# Recognition of TerB by a nanobody

The target is the tellurite resistance protein TerB from Xaviernesmea, possibly just one domain of it. The site is largely helical, with a hydrophobic patch bordered by a short loop and several charged side chains.

Target sequence: MPTSASPQDALVYVMVMVAAADAVMADPELRRIGHIVRSLPVFDDFTDHRLVRAARDCATLLAGPEGLDITLEVVREALPTRLHETAYALGAELAAADGRLRLEEMRLLDMLRERLGLDRLVCAALDRAAIARSRRAPSQTT

Starting nanobody (VHH): QVQLQESGGGLVQAGGSLRLSCAASGSTISNAFMGWYRQAPGKQREFVAISLFSSTAYAGSVKGRFTISRDNAKNTVYLQMNSLEPEDTAVYYCNVVIRLQAYWGQGTQVTVSA

Predicted structure:
């Protein structure tokens, strides 16, 4: 059991769990996670090789008995408190990539909120922001 | 409700090949994390290969010899095992994670004789 995950690995685990909950978007999901990782200061020095390894480690945890609960606990243990909202925000951003949150993703985000001890109103605001940021422009067929 | 059935194991001489199959029922595997694990007598179950998103990863001891693949139309995952060695002798288990729930097969025995 990889109980010594880094905070960066734990953030990747959150995003991998969200991607695994969304049956619609399997093929580009690691690529999308990679874009997030490359764009944020919390991931300075984090390489694509580490991303693939972290995703594999997450999938291995999920495969075990009570895998979802264990993976959420590994995330809680690895993240300093100041990154708990960051973890939720990244999960919400990935979940809302097509402009809406599906039931399975909402359930996972709620489990994450509870495990990390986050305020329900804060998480609702983060959900809303993620949806708002993911909207596409209206069609330009004039 | 999701059930996995492995097949394709057996006895093979060192240097030989086998292809393991894992047929899933009760849910589609098209967006699942899919993997193969193995357990030798007296040892803990160990990772062999995994297919996640559009990527694959392998244990170092099997890299270059084993290939995981899937056929979504048949709802089946495969493990092609080439250049088999006696150390590959184990019960091989397939695993899928579908919407964050893990499902395991009952296992298929692979025995590699010297």
């Amino acid at each position: 059991m990889p109980t010594s995950a880094s905070p960066q690995d734990a953030l990747v685990y959150v995003m991998v769990m969200v991607a695994a909950a969304d049956a619609v978007m399997a093929d580009p999901e690691l690529r999308r996670i990679g874009h997030i990782v490359r764009s944020l200061p919390v991931f300075d020095d984090f390489t694509d090789h580490r991303l693939v390894r972290a995703a594999r480690d997450c999938a291995t945890l999920l495969a075990g008995p009570e895998g979802l609960d264990i993976t959420l606990e590994v995330v809680r243990e690895a993240l300093p408190t100041r990154l708990h909202e960051t973890a939720y925000a990244l999960g919400a951003e990935l979940a809302a990539a097509d402009g809406r949150l599906r039931l399975e993703e909402m359930r996972l985000l709620d489990m994450l909120r509870e495990r990390l001890g986050l305020d329900r109103l804060v998480c609702a605001a983060l959900d809303r922001a993620a949806i708002a940021r993911s909207r596409r422009a209206p069609s330009q067929t004039t | 409700q999701v059930q996995l059935q492995e097949s394709g194991g057996g006895l093979v001489q060192a240097g030989g090949s086998l292809r393991l199959s894992c047929a899933a029922s009760g849910s589609t595997i098209s967006n699942a994390f899919m993997g193969w694990y193995r357990q030798a007598p007296g040892k803990q179950r160990e990772f062999v290969a995994i297919s996640l998103f559009s990527s694959t990863a392998y244990a170092g001891s099997v890299k270059g010899r084993f290939t995981i693949s899937r056929d979504n139309a048949k709802n089946t995952v495969y493990l092609q095992m080439n250049s088999l060695e006696p150390e590959d002798t184990a019960v091989y288990y397939c695993n899928v994670v579908i919407r964050l729930q893990a499902y395991w097969g009952q296992g298929t025995q692979v025995t590699v004789s010297a």

Numbering runs sequentially along each chain, without antibody-specific conventions, and all changes are to the nanobody. Every structure and binding effect here is a computational prediction rather than a measurement. Each mutant is built on, and compared with, the current lead, the best design so far.

## The CDR2 edge and the CDR3 loop

With S54Q in CDR2, predicted binding is essentially unchanged. Serine hydrogen-bonds to the backbone of target D27, whereas glutamine only grazes that residue, and the nanobody's F53 loses touch with target E29. Neither contact appears essential. The starting design remains the current lead.

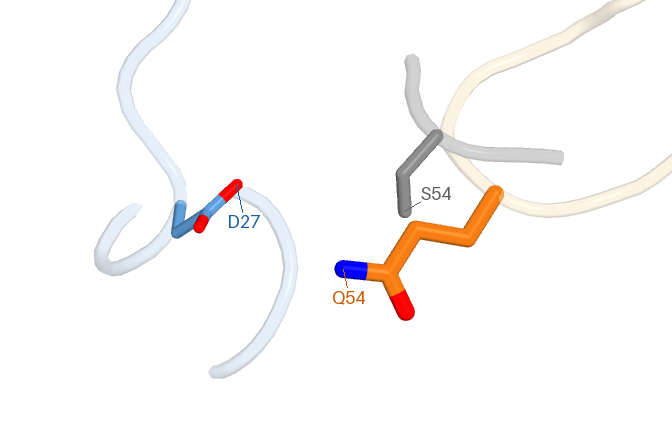
S54Q beside target D27, with the old side chain gray, the new one orange and target residues blue. Only one of the repeated predictions is pictured each time, with dashes for its possible hydrogen bonds; the text goes by what most predictions agree on, which may be fewer bonds.

N95I, at the base of CDR3, ranks worse. Asparagine only brushes target A63, and with isoleucine the complex has no reliable modelled arrangement. So faint a contact does not explain the result.

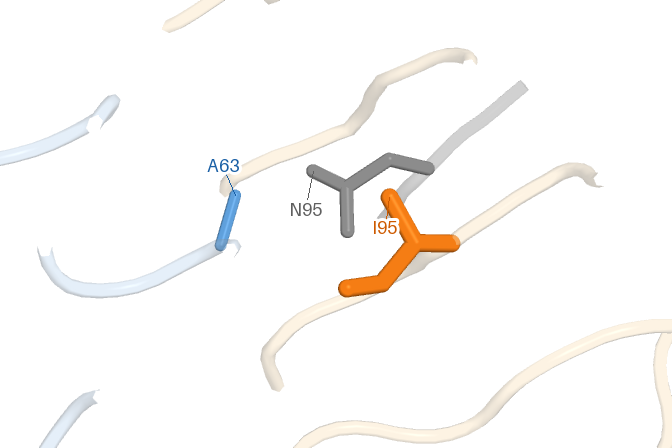
N95I near target A63.

F53T+S54Y in CDR2, together with R99H in CDR3, ranks lower. In the current lead, F53 rests on target A19, A26, E29 and L30, S54 bonds to the D27 backbone, and R99 skims A20, A21 and E104. The mutant cannot be placed confidently. Replacing a broad aromatic ring with small threonine is a plausible cause, but the changes are not separated.

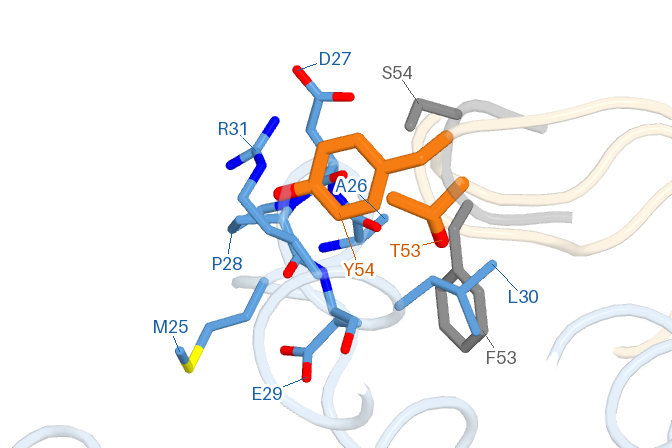
F53T+S54Y, laid onto the current lead's pose, beside the target stretch from M25 to R31.

Predicted affinity falls with N31I+V97A+L100M. N31, in CDR1, hydrogen-bonds to the backbone of target A23. In CDR3, V97 lies against target L62 and A63, while L100 nestles among M17, A20, A21, L62, L68 and L108. The mutant disturbs polar and hydrophobic contacts at once, and its position on the target is uncertain.

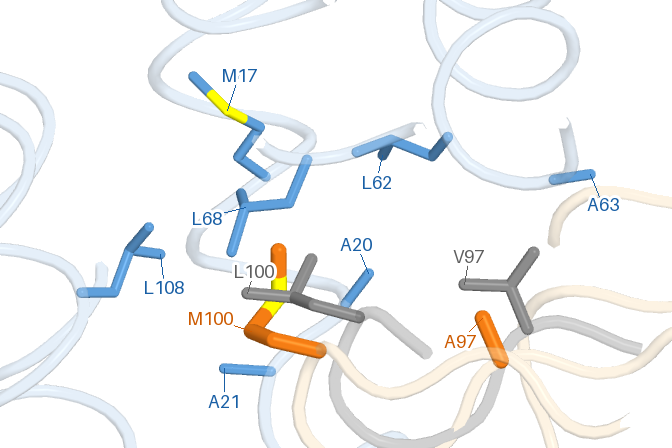
V97A+L100M among target M17, A20, A21, L62, A63, L68 and L108.

L100M alone also ranks worse. Again no dependable binding mode emerges, so this change is enough to unsettle the model. Methionine is hydrophobic but unbranched and flexible, which suggests that the pocket around target M17, L62 and L68 selects for leucine's shape as well as its nonpolar character.

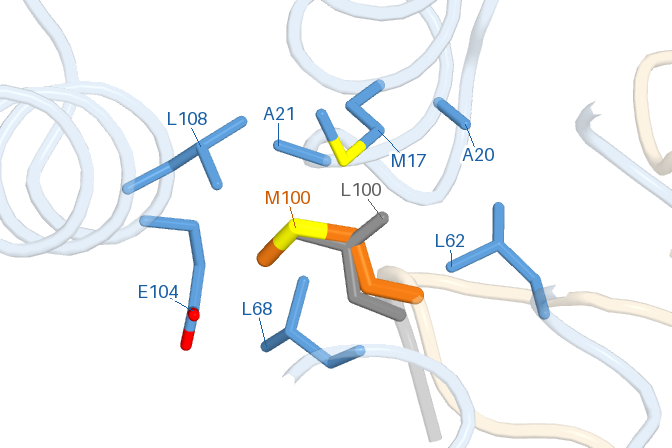
L100M with target M17, A20, A21, L62, L68, E104 and L108.

S54K ranks about level with the current lead. Lysine gives up the hydrogen bond to target D27 and leans on P28, forming no salt bridge despite the nearby acid. As with glutamine, this edge position seems to accept a long polar side chain without benefiting from it.

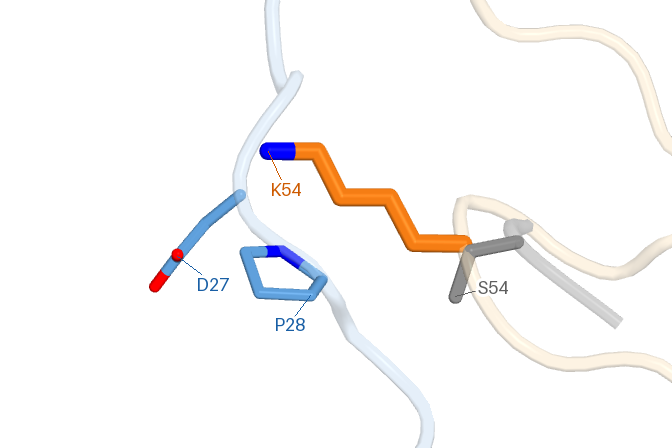
S54K beside target D27 and P28.

## The hydrophobic centre and its rim

Predicted binding is reduced by F33L in CDR1. Phenylalanine covers target V16, A20 and A59, while the leucine mutant finds no convincing placement. Alanines leave a shallow surface that suits a flat ring, and leucine may be too small to cover it.

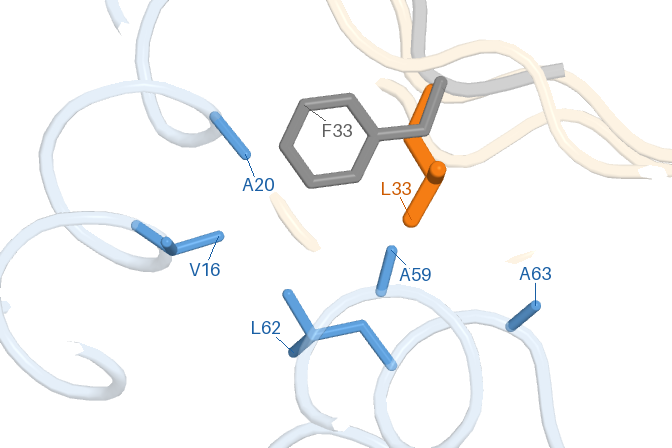
F33L facing target V16, A20, A59, L62 and A63.

S55R+A57D in CDR2, combined with A102G in CDR3, ranks far higher. Where serine scarcely reaches target L30, arginine packs against it. Aspartate keeps alanine's contact with target R56 and adds a salt bridge to it, while glycine loosens the contact with target A63. Elsewhere, the nanobody's Y37 meets target T60 and its F53 reaches target V16. Charge pairing is an attractive explanation, though no single change can take the credit. This mutant becomes the current lead.

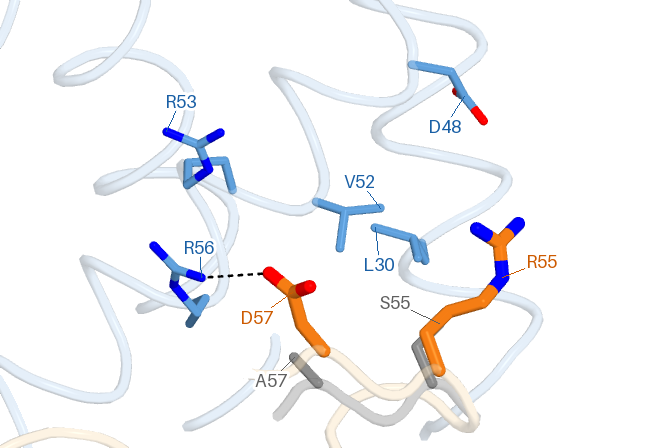
S55R+A57D with target L30, D48, V52, R53 and R56.

With L100Y, predicted affinity falls sharply. Tyrosine hydrogen-bonds to the backbone of target M17 and still touches A21, L68 and L108, but loses leucine's packing on A20 and L62. The nanobody's N31 also loses a hydrogen bond to target V24, and F53 leaves V16. The ring probably fits the pocket poorly and shifts the wider interface.

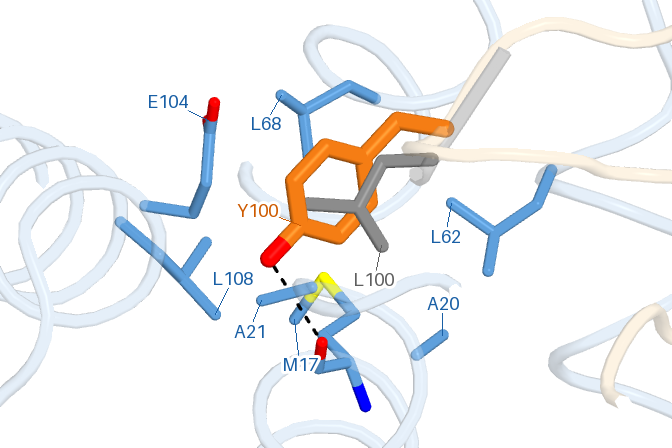
L100Y among target M17, A20, A21, L62, L68 and L108.

N31V+I50Y+L52W, spanning CDR1 and CDR2, ranks lower. Valine cannot make asparagine's side-chain hydrogen bonds to target A23 and V24. Tyrosine adds target A59 to isoleucine's contact with R56, and tryptophan spreads from A55 onto V16, M25, L30 and I33. Other contacts rearrange: the nanobody's Y37 leaves target T60, and F53 trades V16 and E29 for M25. The larger rings may displace useful packing, although their effect is not isolated.

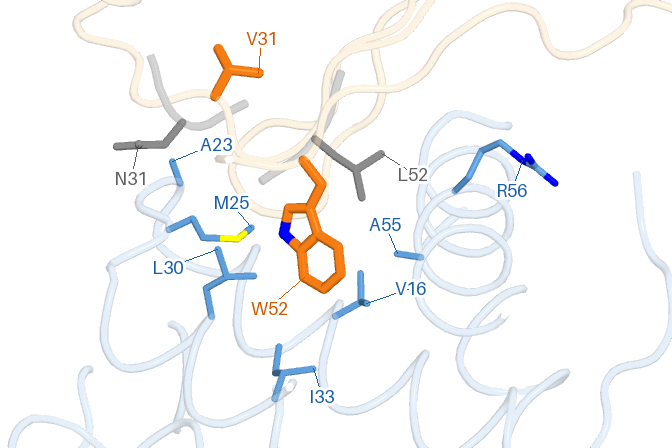
N31V+L52W with target V16, A23, M25, L30, I33 and A55.

F33W is predicted to destabilize the complex strongly. Tryptophan retains phenylalanine's contacts with target V16, A20 and A59 and extends to M25 and L62, but the nanobody's N31 loses its hold on target A23 and V24. The extra bulk may push CDR1 out of place. Taken with F33L, this points to a narrow size preference.

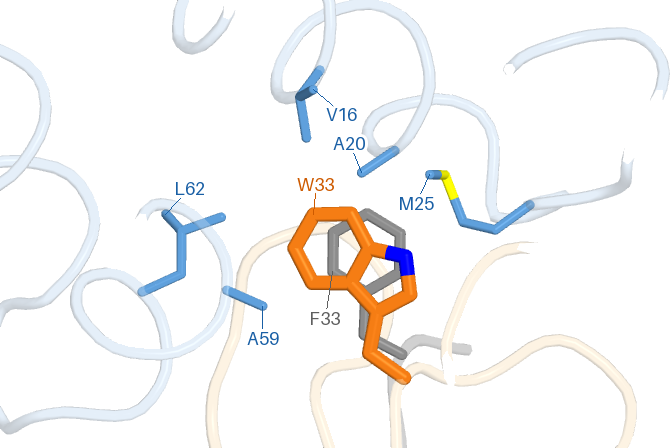
F33W against target V16, A20, M25, A59 and L62.

## CDR1 and CDR3 beside the interface

N31G leaves predicted binding about the same. Asparagine packs on target A23 and V24 and bonds to their backbone, whereas glycine merely grazes A23. These bonds therefore seem dispensable, and their loss alone is unlikely to explain F33W. Exposed hydrogen bonds often contribute little because water can replace them.

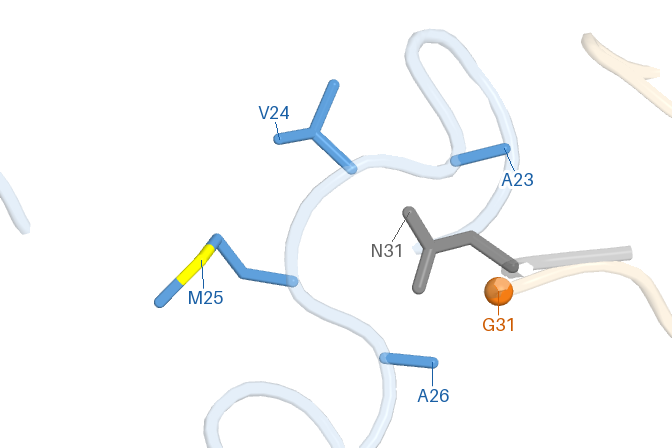
N31G beside the target loop from A23 to A26.

I98L in CDR3 ranks better. Neither isoleucine nor leucine makes a lasting contact with the target, and the nanobody's N31 loses its hydrogen bond to target V24, so the contacts do not account for the gain. Moving the side-chain branch away from the backbone might help the loop present L100. The change is carried forward.

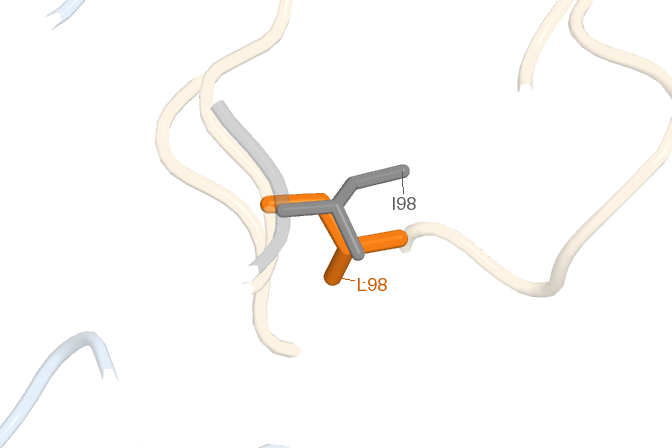
I98L, with no target residue close enough to be drawn.

On this new lead, N31G again makes no appreciable difference to the ranking. Here asparagine rests on target M25, and glycine leaves only a faint touch on A23. The side chain appears optional in both backgrounds, and the current lead keeps N31.

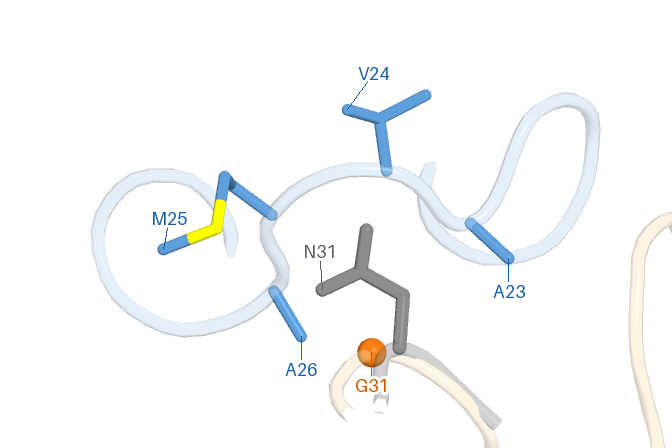
N31G in the I98L background, near target A23, V24, M25 and A26.

Predicted binding is improved by I29F in CDR1. Neither side chain steadily touches the target, yet the nanobody's D57 gains a salt bridge with target R53. Phenylalanine may alter packing within the nanobody and so adjust how it sits, but that link is conjecture. This mutant becomes the current lead.

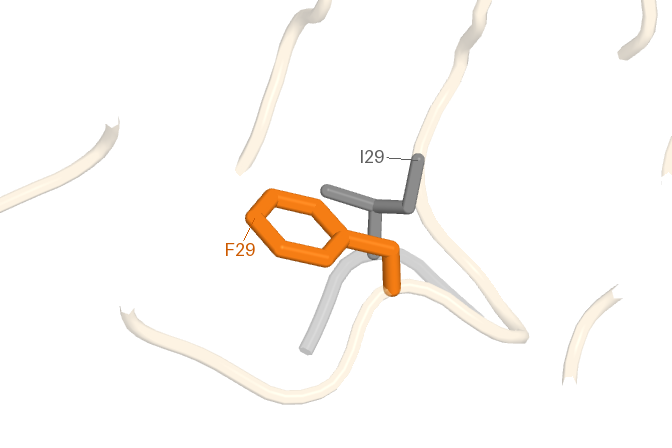
I29F, with no target residue near enough to be shown.

## The arginine patch and the hydrophobic pocket

D57E in CDR2 ranks worse. Glutamate still packs on target V52 and R56, but aspartate's salt bridges to R53 and R56 disappear, as does a backbone hydrogen bond from the nanobody's Y58 to R56. Since the charge is the same, the extra methylene probably puts the carboxylate in the wrong place.

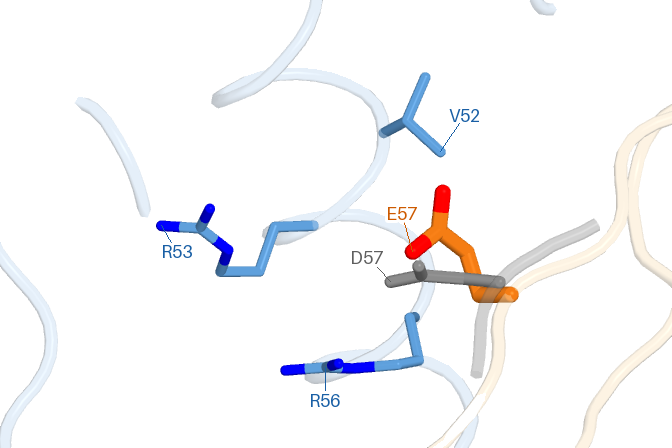
D57E with target V52, R53 and R56.

Predicted affinity drops steeply for I50L+L52K+D57V, all in CDR2. In the current lead, I50 packs on target R56, L52 on A55, and D57 pairs with R53 and R56. The mutant has no trustworthy modelled orientation. It removes a negative charge and adds a positive one near the target's arginines, a likely mismatch, though the individual contributions are unknown.

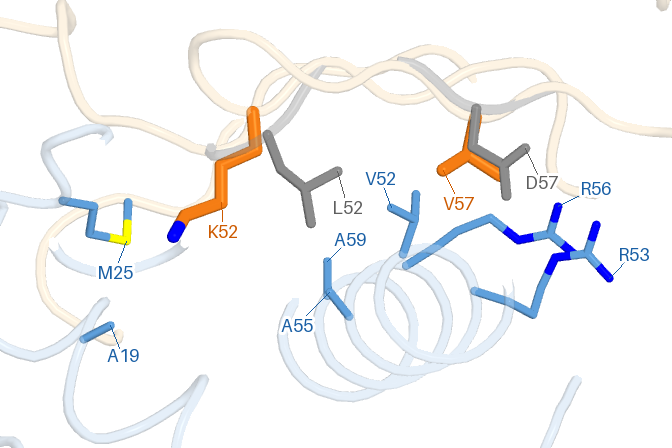
L52K+D57V, laid onto the current lead's pose, near target V52, R53, A55 and R56.

L100D in CDR3 ranks far lower. The new residue hydrogen-bonds to the backbone of target A20 and A21, and the nanobody's R99 gains a backbone bond to A20, but packing on target L62 and L108 is lost. These bonds probably cannot repay the cost of putting a charge in a partly emptied hydrophobic pocket.

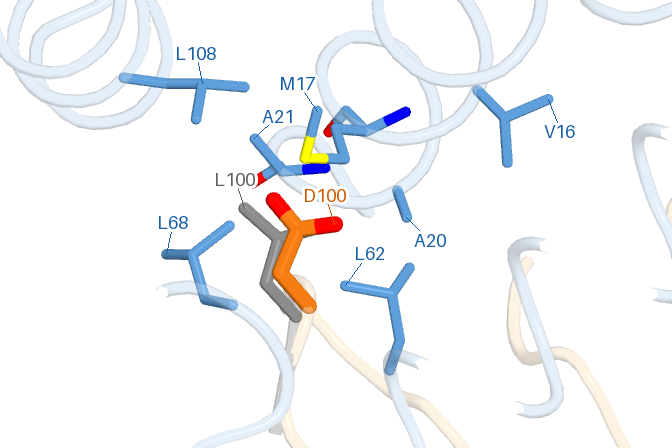
L100D among target V16, M17, A20, A21, L62, L68 and L108.

## The interface as a whole

The best design carries I29F+S55R+A57D+I98L+A102G. It ranks far better than the starting nanobody, and its interface is predicted with confidence.

Final sequence: QVQLQESGGGLVQAGGSLRLSCAASGSTFSNAFMGWYRQAPGKQREFVAISLFSRTDYAGSVKGRFTISRDNAKNTVYLQMNSLEPEDTAVYYCNVVLRLQGYWGQGTQVTVSA

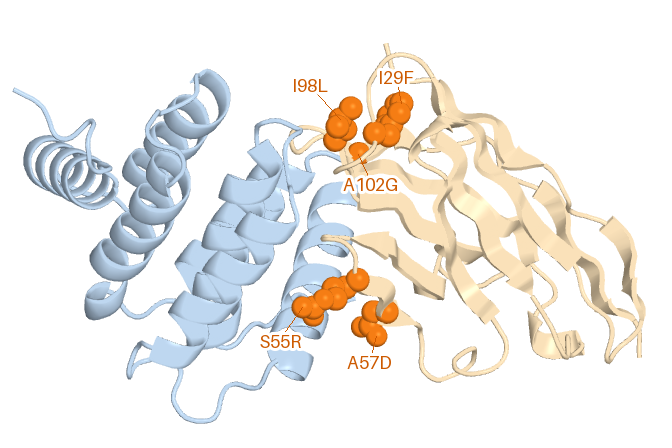
The final complex, with the target pale blue, the nanobody pale orange and the side chains that differ from the start as orange spheres.

The predictions favor a closely fitted hydrophobic centre. Nanobody position 100 needs leucine for the pocket formed by target M17, A20, A21, L62, L68 and L108, with methionine, tyrosine and aspartate all ranking lower. Position 33 needs phenylalanine over target V16, A20 and A59, where leucine seems too small and tryptophan too large. The nanobody's F53 and V97 extend this packing, though neither is tested alone.

At the rim, the predictions favor a short acid, D57, against target R53 and R56. The nanobody's R55 packs on target L30 and pairs with D48 in the final model, but its separate contribution is unknown. Nanobody positions 31 and 54 tolerate the single changes tried, while F29 and L98 are favored without steady target contact, and N95 is preferred to isoleucine.

The models argue against resizing the central side chains, placing charge in the hydrophobic pocket, or lengthening the acid at position 57. Extra contacts and hydrogen bonds do not raise predicted affinity when they come at the expense of that fit.